Fitting a minibinder to a cupin domain

The surface this binder covers is a stretch of strands and loops on a cupin type-2 domain-containing protein from a Poribacteria bacterium. It mixes nonpolar side chains with polar and charged ones.

Target sequence: MDTNLCVIHLDAGERIGESIGEILDTPDMTTIGPFTVSKDNPTELHYHDFDEYWYFTEGTTTVTLRTPDGKSTSYKIGPGDLVVTPKGVEHGHIPDDVVKGVQWVSVIQPTARTGHLHR

Starting binder, 68 residues: MKVEDIELEEVYISDKVALFAYENEGKFYVFVLDVLKQTGDIYTIKGIYVERFDTKEDARKYAYDLLQ

The predicted pose of the binder on its target:
């Protein structure tokens, strides 16, 4: 998988339609809510057996995506960026200070912190 | 439902869309997930977009109009 497809700049008024199916088999949502992540508690590299969507509205961070074959790519992420983390793709990030936004997931339970899987 | 019943950080769902209104740094966002189908509590989406407004009232009206 080309992880460049997982990082999308989505300005207000822009739309992602059928092209999401090129990244995800079944683009589903079960829960949506706000997030805050700080430099003091960064997200280590992990993956899930469900998909996540992270839309950033404040701050900047460096996101790393790692495919199952071990290829790792890092991205500078800021306001207006959507990061899609497909099931089985490792992800983690270290904010420059604090980042905020809205996330949604395709699992009924649990939250993003439960179900962190490691290779 | 009335326009003023739309609250921030609450999920509003119809057979067409799932909406989530959010405020950050004085800007008001409405996240819109176009619903293709519902299977129990799972919503299959066919489109994702976001709108941004300078006032809470404009965001509420936008969200309300989409839920009709």
């Amino acid at each position: 998988m080309d992880t460049n497809l997982c990082v999308i700049h989505l300005d207000a008024g822009e739309r992602i339609g059928e092209s999401i199916g090129e990244i995800l088999d079944t683009p589903d949502m079960t829960t949506i809510g706000p997030f805050t992540v700080s430099k003091d508690n960064p997200t280590e590299l992990h993956y899930h057996d469900f998909d996540e969507y992270w839309y950033f509205t404040e701050g900047t961070t460096t996101v790393t995506l790692r495919t199952p074959d071990g290829k790792s790519t890092s991205y500078k992420i800021g306001p207006g960026d959507l990061v899609v983390t497909p099931k089985g793709v490792e992800h983690g990030h270290i904010p420059d200070d604090v980042v905020k936004g809205v996330q949604w997931v395709s699992v009924i339970q649990p939250t993003a912190r439960t179900g962190h899987l490691h290779r | 439902m009335k326009v003023e019943d739309i609250e921030l950080e609450e999920v509003y769902i119809s057979d067409k869309v799932a909406l989530f209104a959010y405020e950050n740094e004085g800007k008001f966002y409405v996240f819109v997930l176009d619903v293709l189908k519902q299977t129990g509590d799972i919503y299959t989406i066919k489109g994702i977009y976001v709108e941004r407004f300078d006032t809470k009232e404009d965001a509420r009206k936008y969200a309300y109009d989409l839920l009709q």

All structures and outcomes here are computed predictions of the interface, not measurements. Each design mutates the binder in the best design so far, and its mutations carry forward only if it comes out ahead.

Before Tyr22Pro + Ile45Met + Glu51Gln goes on an order sheet, does it hurt binding? Yes, predicted binding suffers badly, and no reliable pose emerges. Tyr22 had lain against target Pro34, Thr57, Gly101 and Val102, while Ile45 touched target Met29. Proline removes the aromatic ring and fits poorly in a strand, making it a likely culprit.

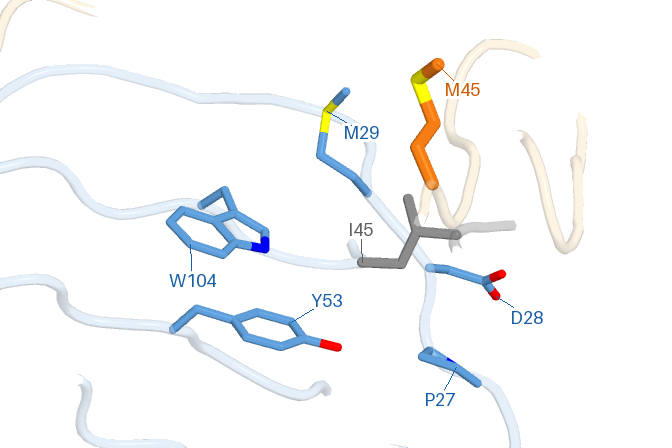
Ile45Met laid onto the earlier pose near target Pro27, Met29 and Trp104, with the old side chain gray, the new one orange and target residues blue. These views use one predicted model apiece and draw its polar contacts as dashes; the description keeps to bonds found in a majority of the models.

Does Asp34Trp + Glu51Tyr + Arg52Leu improve recognition of the target? No, modelled recognition worsens. Tyr51 gains contact with target Gly13, and position 52 still only grazes target Ala12. Neutral Trp34 cannot keep the aspartate's salt bridge to target Arg15, which probably outweighs that gain.

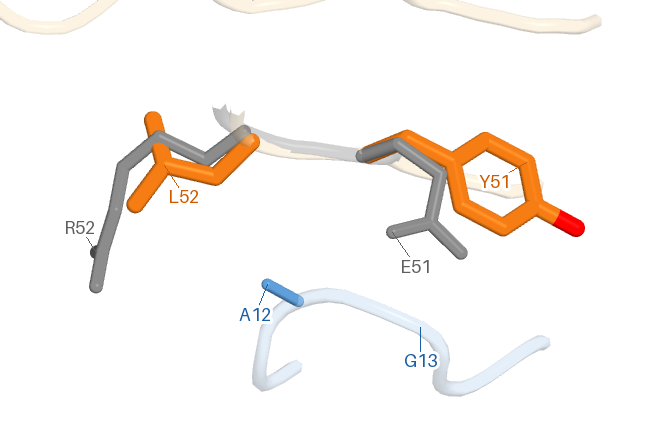
Glu51Tyr and Arg52Leu beside target Ala12 and Gly13.

Is Tyr22Gln + Ile45Ser expected to increase affinity? No, a large decrease is expected. Of the tyrosine's target partners, Gln22 keeps only Thr57, without the hydrogen bond. Ser45 loses both the contact with target Met29 and the backbone hydrogen bond to target Pro27. Both polar replacements offer less nonpolar surface to bury.

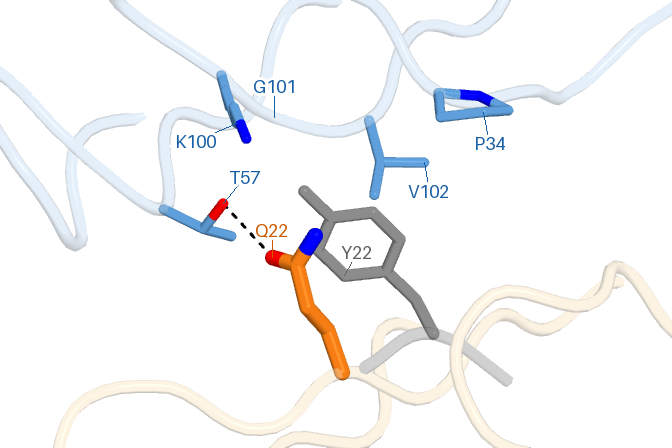
Tyr22Gln near target Pro34, Thr57 and Val102.

Is Tyr22Ser + Phe31Trp predicted to bind better or worse? Much worse, with no dependable placement on the target. Serine is too short to cover what Tyr22 did, and tryptophan may crowd the spot where Phe31 met target Tyr55 and Val102.

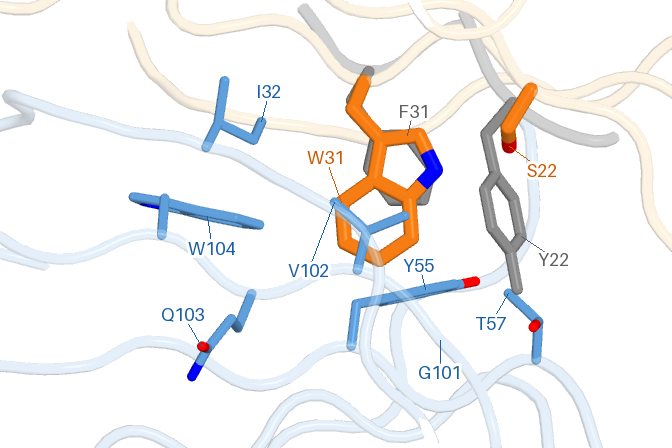
Phe31Trp and Tyr22Ser laid onto the earlier pose near target Tyr55, Thr57 and Val102.

What is the verdict on Glu10Lys + Ala18Val + Tyr43His: help, hindrance or neither? A predicted help, and all three carry forward. Val18 rests against target Met29, which alanine hardly reached. His43 gives up the tyrosine's packing there but keeps its backbone hydrogen bond, and position 10 makes no lasting contact either way. The larger nonpolar side chain at 18 is a plausible, unisolated cause.

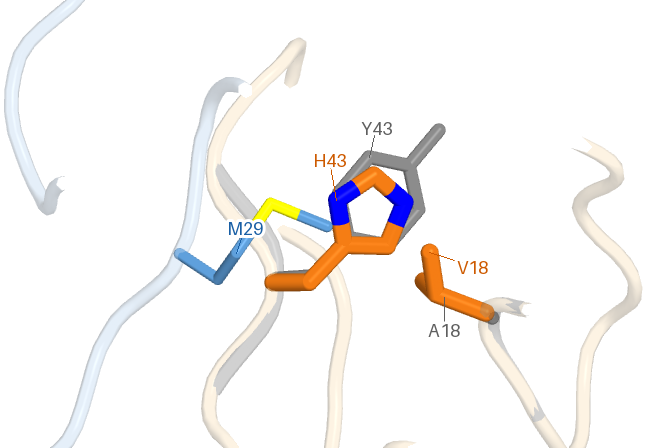
Tyr43His and Ala18Val around target Met29.

Would ordering Glu9Tyr + Tyr22Arg + Glu25Ser cost any binding? Yes, computed binding suffers. None of the new side chains holds on to the target. Ser25 removes a like-charge pairing with target Glu58, but that relief seems too small to repay losing Glu9's contact with target Pro34 and all of Tyr22's contacts.

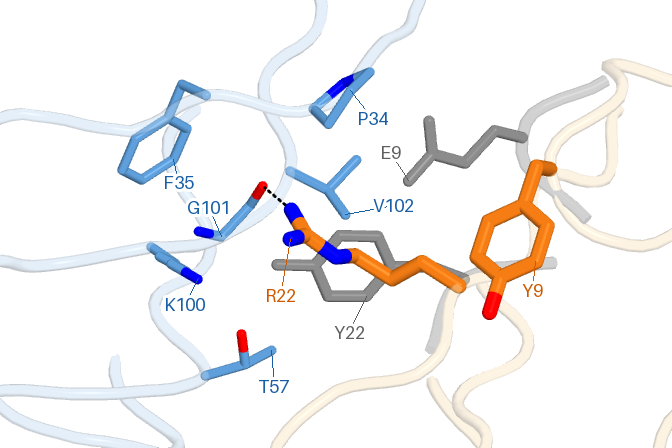
Tyr22Arg and Glu9Tyr near target Pro34, Thr57 and Val102.

Does Tyr29Phe + Phe31His sharpen recognition? No, predicted recognition falls steeply and the pose becomes uncertain. Position 29, which touched target Thr57, loses only a hydroxyl. Histidine brings polar atoms against target Tyr55 and Val102, perhaps the more disruptive change.

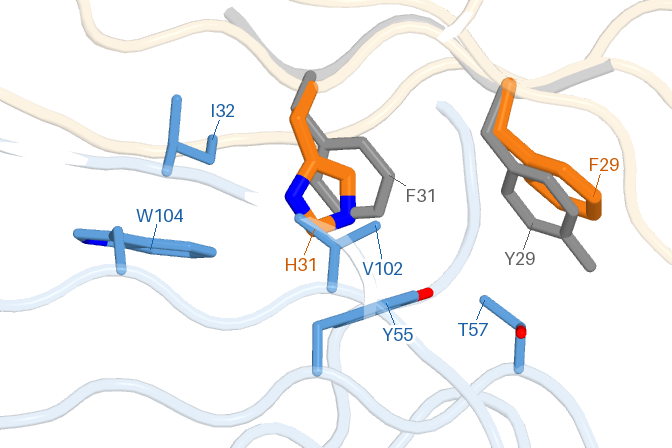
Phe31His and Tyr29Phe laid onto the earlier pose near target Tyr55, Thr57 and Val102.

Should we expect higher affinity from Leu33Asn + Lys46Gln + Val50Gln? No, expect a large drop, with no trustworthy pose. Lys46 was peripheral, but Leu33 sat against target Met29 and Trp104, and Val50 against target Tyr55. Amides are costly to bury without hydrogen-bond partners, which may explain the result.

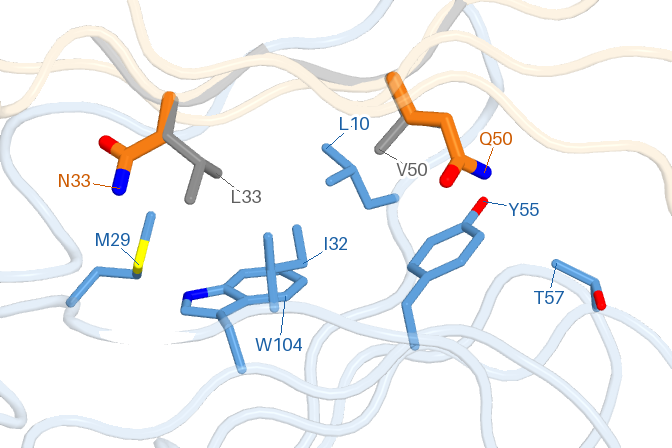
Val50Gln and Leu33Asn laid onto the earlier pose near target Met29, Tyr55 and Trp104.

Does Glu9Ala + Tyr22Met + Phe31Trp bind better or worse than the best design so far? Far worse, by prediction. Trp31 hydrogen-bonds to target Tyr55 but loses Val102, and Met22 reaches only target Thr57. Ala9 and the binder's unchanged Phe20 both let go of target Pro34, suggesting a wider shift in the fit.

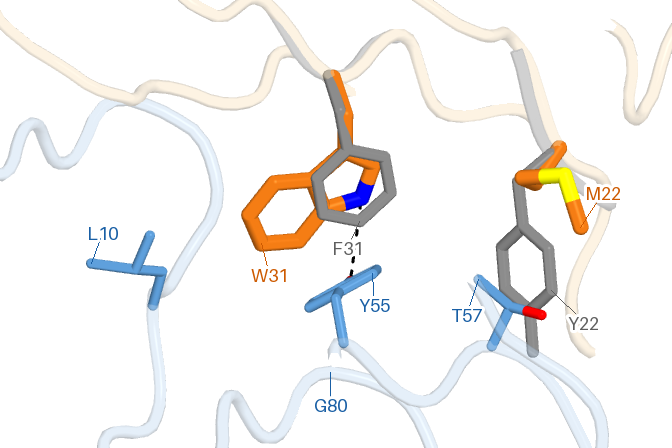
Tyr22Met and Phe31Trp near target Tyr55 and Thr57, with the old binder laid onto the new pose.

Is Asn24Gln + Phe31Asp a help or a hindrance? A large predicted hindrance, leaving no convincing pose. Asn24 had hydrogen-bonded to target Thr57 and Glu58, a geometry that longer glutamine may miss. Aspartate puts a charge where a nonpolar ring met target Tyr55 and Val102, probably a heavier penalty.

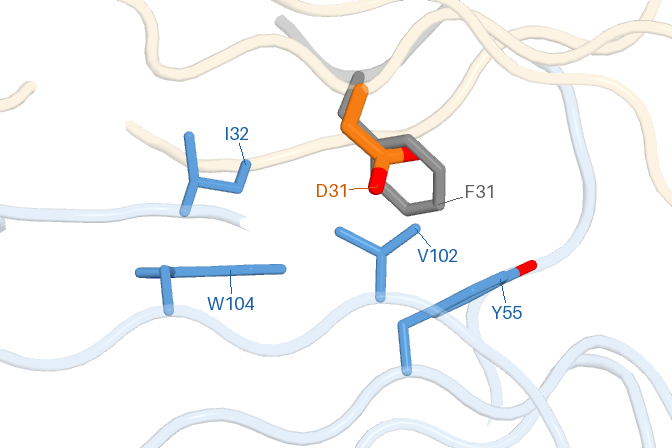
Phe31Asp laid onto the earlier pose near target Tyr55, Val102 and Trp104.

If we order Leu33Phe + Gly47Asp, does binding suffer? No, it is predicted to improve, and both mutations stay. Phe33 keeps target Met29 and Trp104 and adds Ile32. Where glycine only brushed the surface, Asp47 forms a salt bridge with target Arg15 and hydrogen bonds to the backbone of target Ile16 and Gly17. Fuller packing and complementary charge could both contribute.

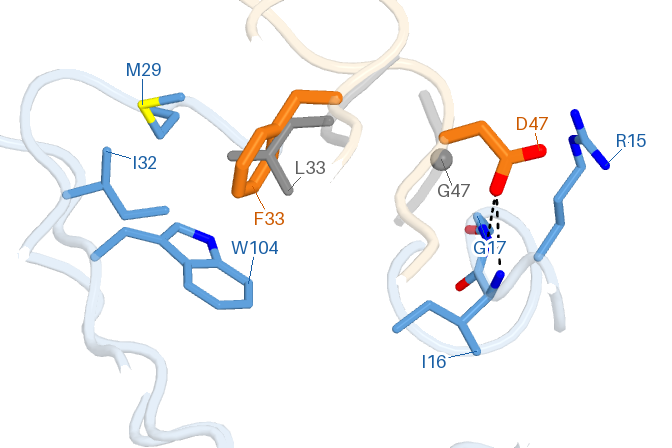
Leu33Phe and Gly47Asp with target Arg15, Ile16, Gly17, Met29, Ile32 and Trp104.

Does Tyr49Ile + Glu51Lys confer better recognition? No, modelled recognition declines. Ile49 still touches target Gly13 and Arg15 but cannot make the tyrosine's hydrogen bond to that arginine. Lys51 hardly meets the target, though a positive charge near this loop may be unwelcome.

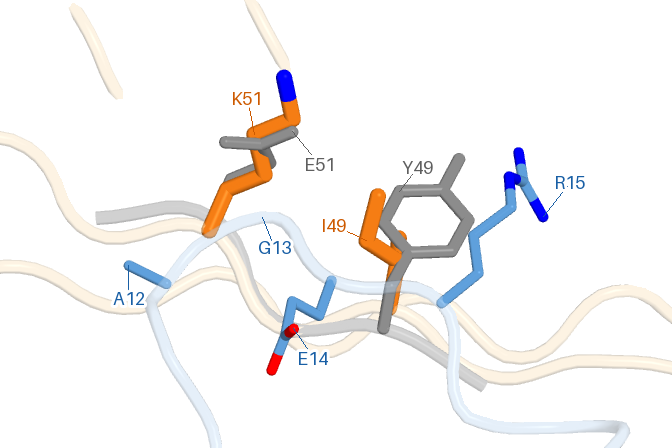
Tyr49Ile and Glu51Lys beside target Gly13 and Arg15.

Is Tyr22Trp + Ile48Tyr expected to raise affinity? No, a decrease is expected. Tyr48 retains the isoleucine's contacts and adds target Gly17, Ile20 and Pro27. Yet Trp22 keeps only target Thr57, losing Pro34, Gly101 and Val102. The larger ring at 22 may fit poorly enough to mask any benefit at 48.

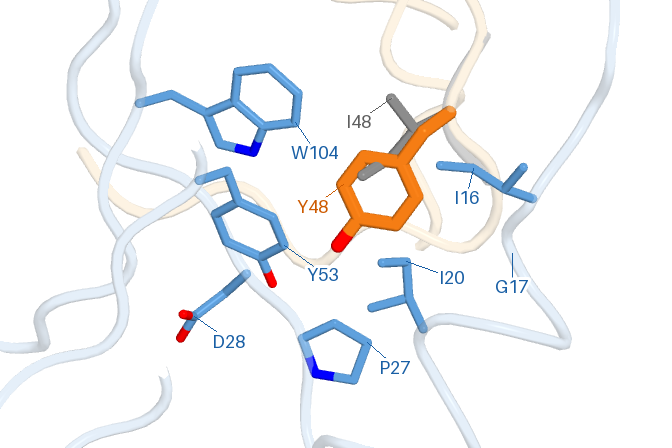
Ile48Tyr among target Ile16, Gly17, Ile20, Pro27 and Trp104.

Would Tyr22Leu + Arg52Lys bind more tightly or less? Less tightly, the prediction says. Leu22 touches only target Val102, so nonpolar character alone seems insufficient here. Arg52 by now rests on target Ala12 and hydrogen-bonds to target Tyr55, whereas lysine, with the same charge, merely skims Ala12.

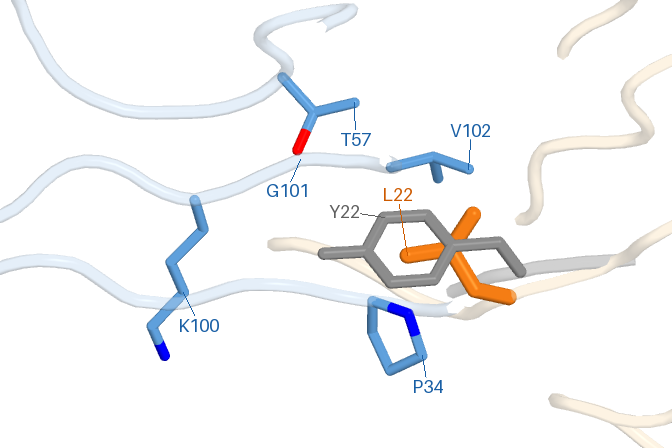
Tyr22Leu near target Pro34, Thr57 and Val102.

How would you judge Tyr22Pro + His43Glu + Tyr49Asp? It is a severe predicted hindrance, and the binder finds no reliable position. Proline again replaces a well-packed strand residue, Glu43 brings negative charge near target Asp28, and Asp49 removes the ring lying on target Arg15. Any of these could matter.

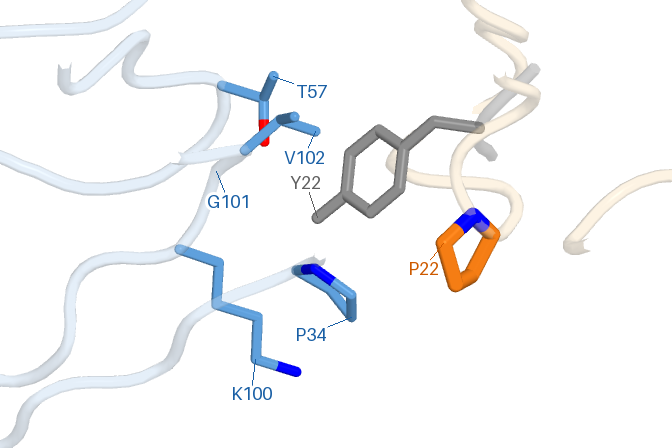
Tyr22Pro laid onto the earlier pose near target Pro34, Thr57 and Val102.

Before we order Tyr22Met + Phe33Leu + Asp41Asn, does it harm binding? Yes, computed binding weakens. Met22 again reaches only target Thr57, Leu33 keeps target Trp104 but loses Met29 and Ile32, and Asn41 leaves target Ile108. Thinner packing at all three sites is a reasonable explanation.

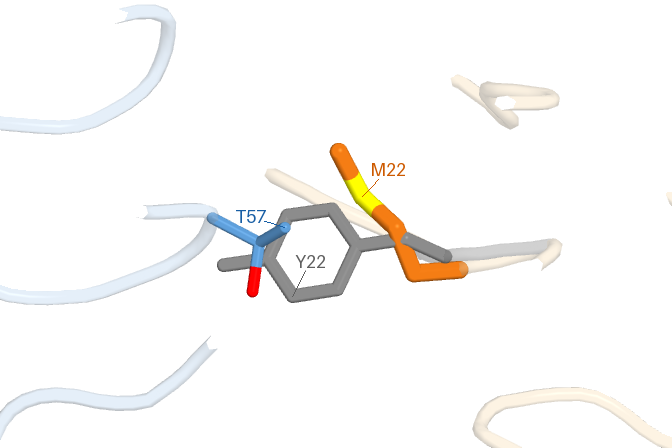
Tyr22Met beside target Thr57, with the old binder laid onto the new pose.

Does Lys16Arg + Phe31Leu improve recognition? Yes, predicted recognition improves, and both mutations are kept. Position 16 has no steady contact before or after. Leu31 holds target Tyr55 but gives up Val102 and Trp104, while the binder's Val11 and Val18 gain target Ile32. The binder may settle differently around the smaller side chain, but the contacts do not clearly explain the gain.

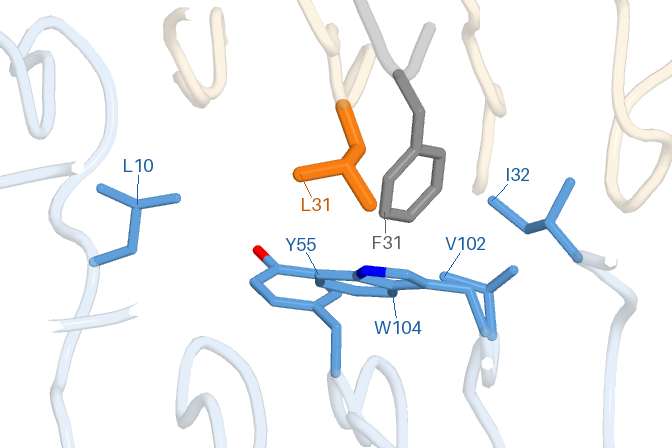
Phe31Leu near target Ile32, Tyr55, Val102 and Trp104.

This last design is the best overall, with a confidently modelled interface and far better predicted binding than the start. It carries Glu10Lys + Lys16Arg + Ala18Val + Phe31Leu + Leu33Phe + Tyr43His + Gly47Asp.

Final binder: MKVEDIELEKVYISDRVVLFAYENEGKFYVLVFDVLKQTGDIHTIKDIYVERFDTKEDARKYAYDLLQ

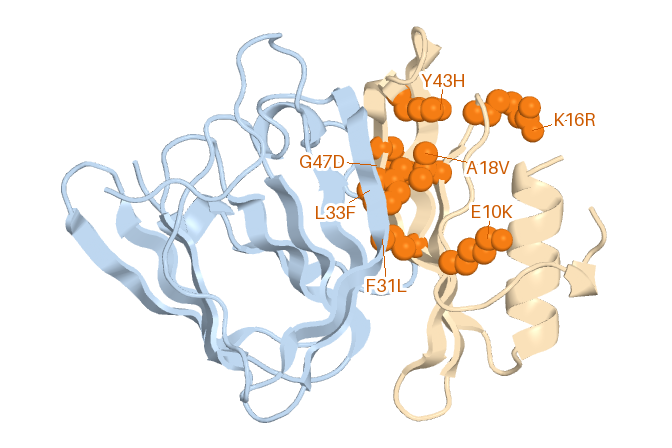
The whole final complex, with the target pale blue, the binder pale orange and side chains that differ from the start as orange spheres.

What does this target want? The predictions favor a binder strand whose backbone hydrogen-bonds to it, from positions 43, 45, 48 and 50 to target Met29, Pro27, Ile16 and Gly13. Around that strand they favor nonpolar side chains: Val18, Phe33, Ile45 and Ile48 over the target's Met29, Ile32 and Trp104 patch, Phe20 on target Pro34 and Val102, Val50 on target Leu10, and Leu31 on target Tyr55. Target Arg15 is best met by aspartates at 34 and 47, with Tyr49 alongside.

The predictions also favor keeping Tyr22, which finally hydrogen-bonds to target Tyr55 and lies against Thr57, since every design replacing it falls behind. They argue against proline in that strand, tryptophan or polar residues at 31, and polar residues at 33, 45 and 50. Because no mutation appears alone, each preference remains an inference from combined changes.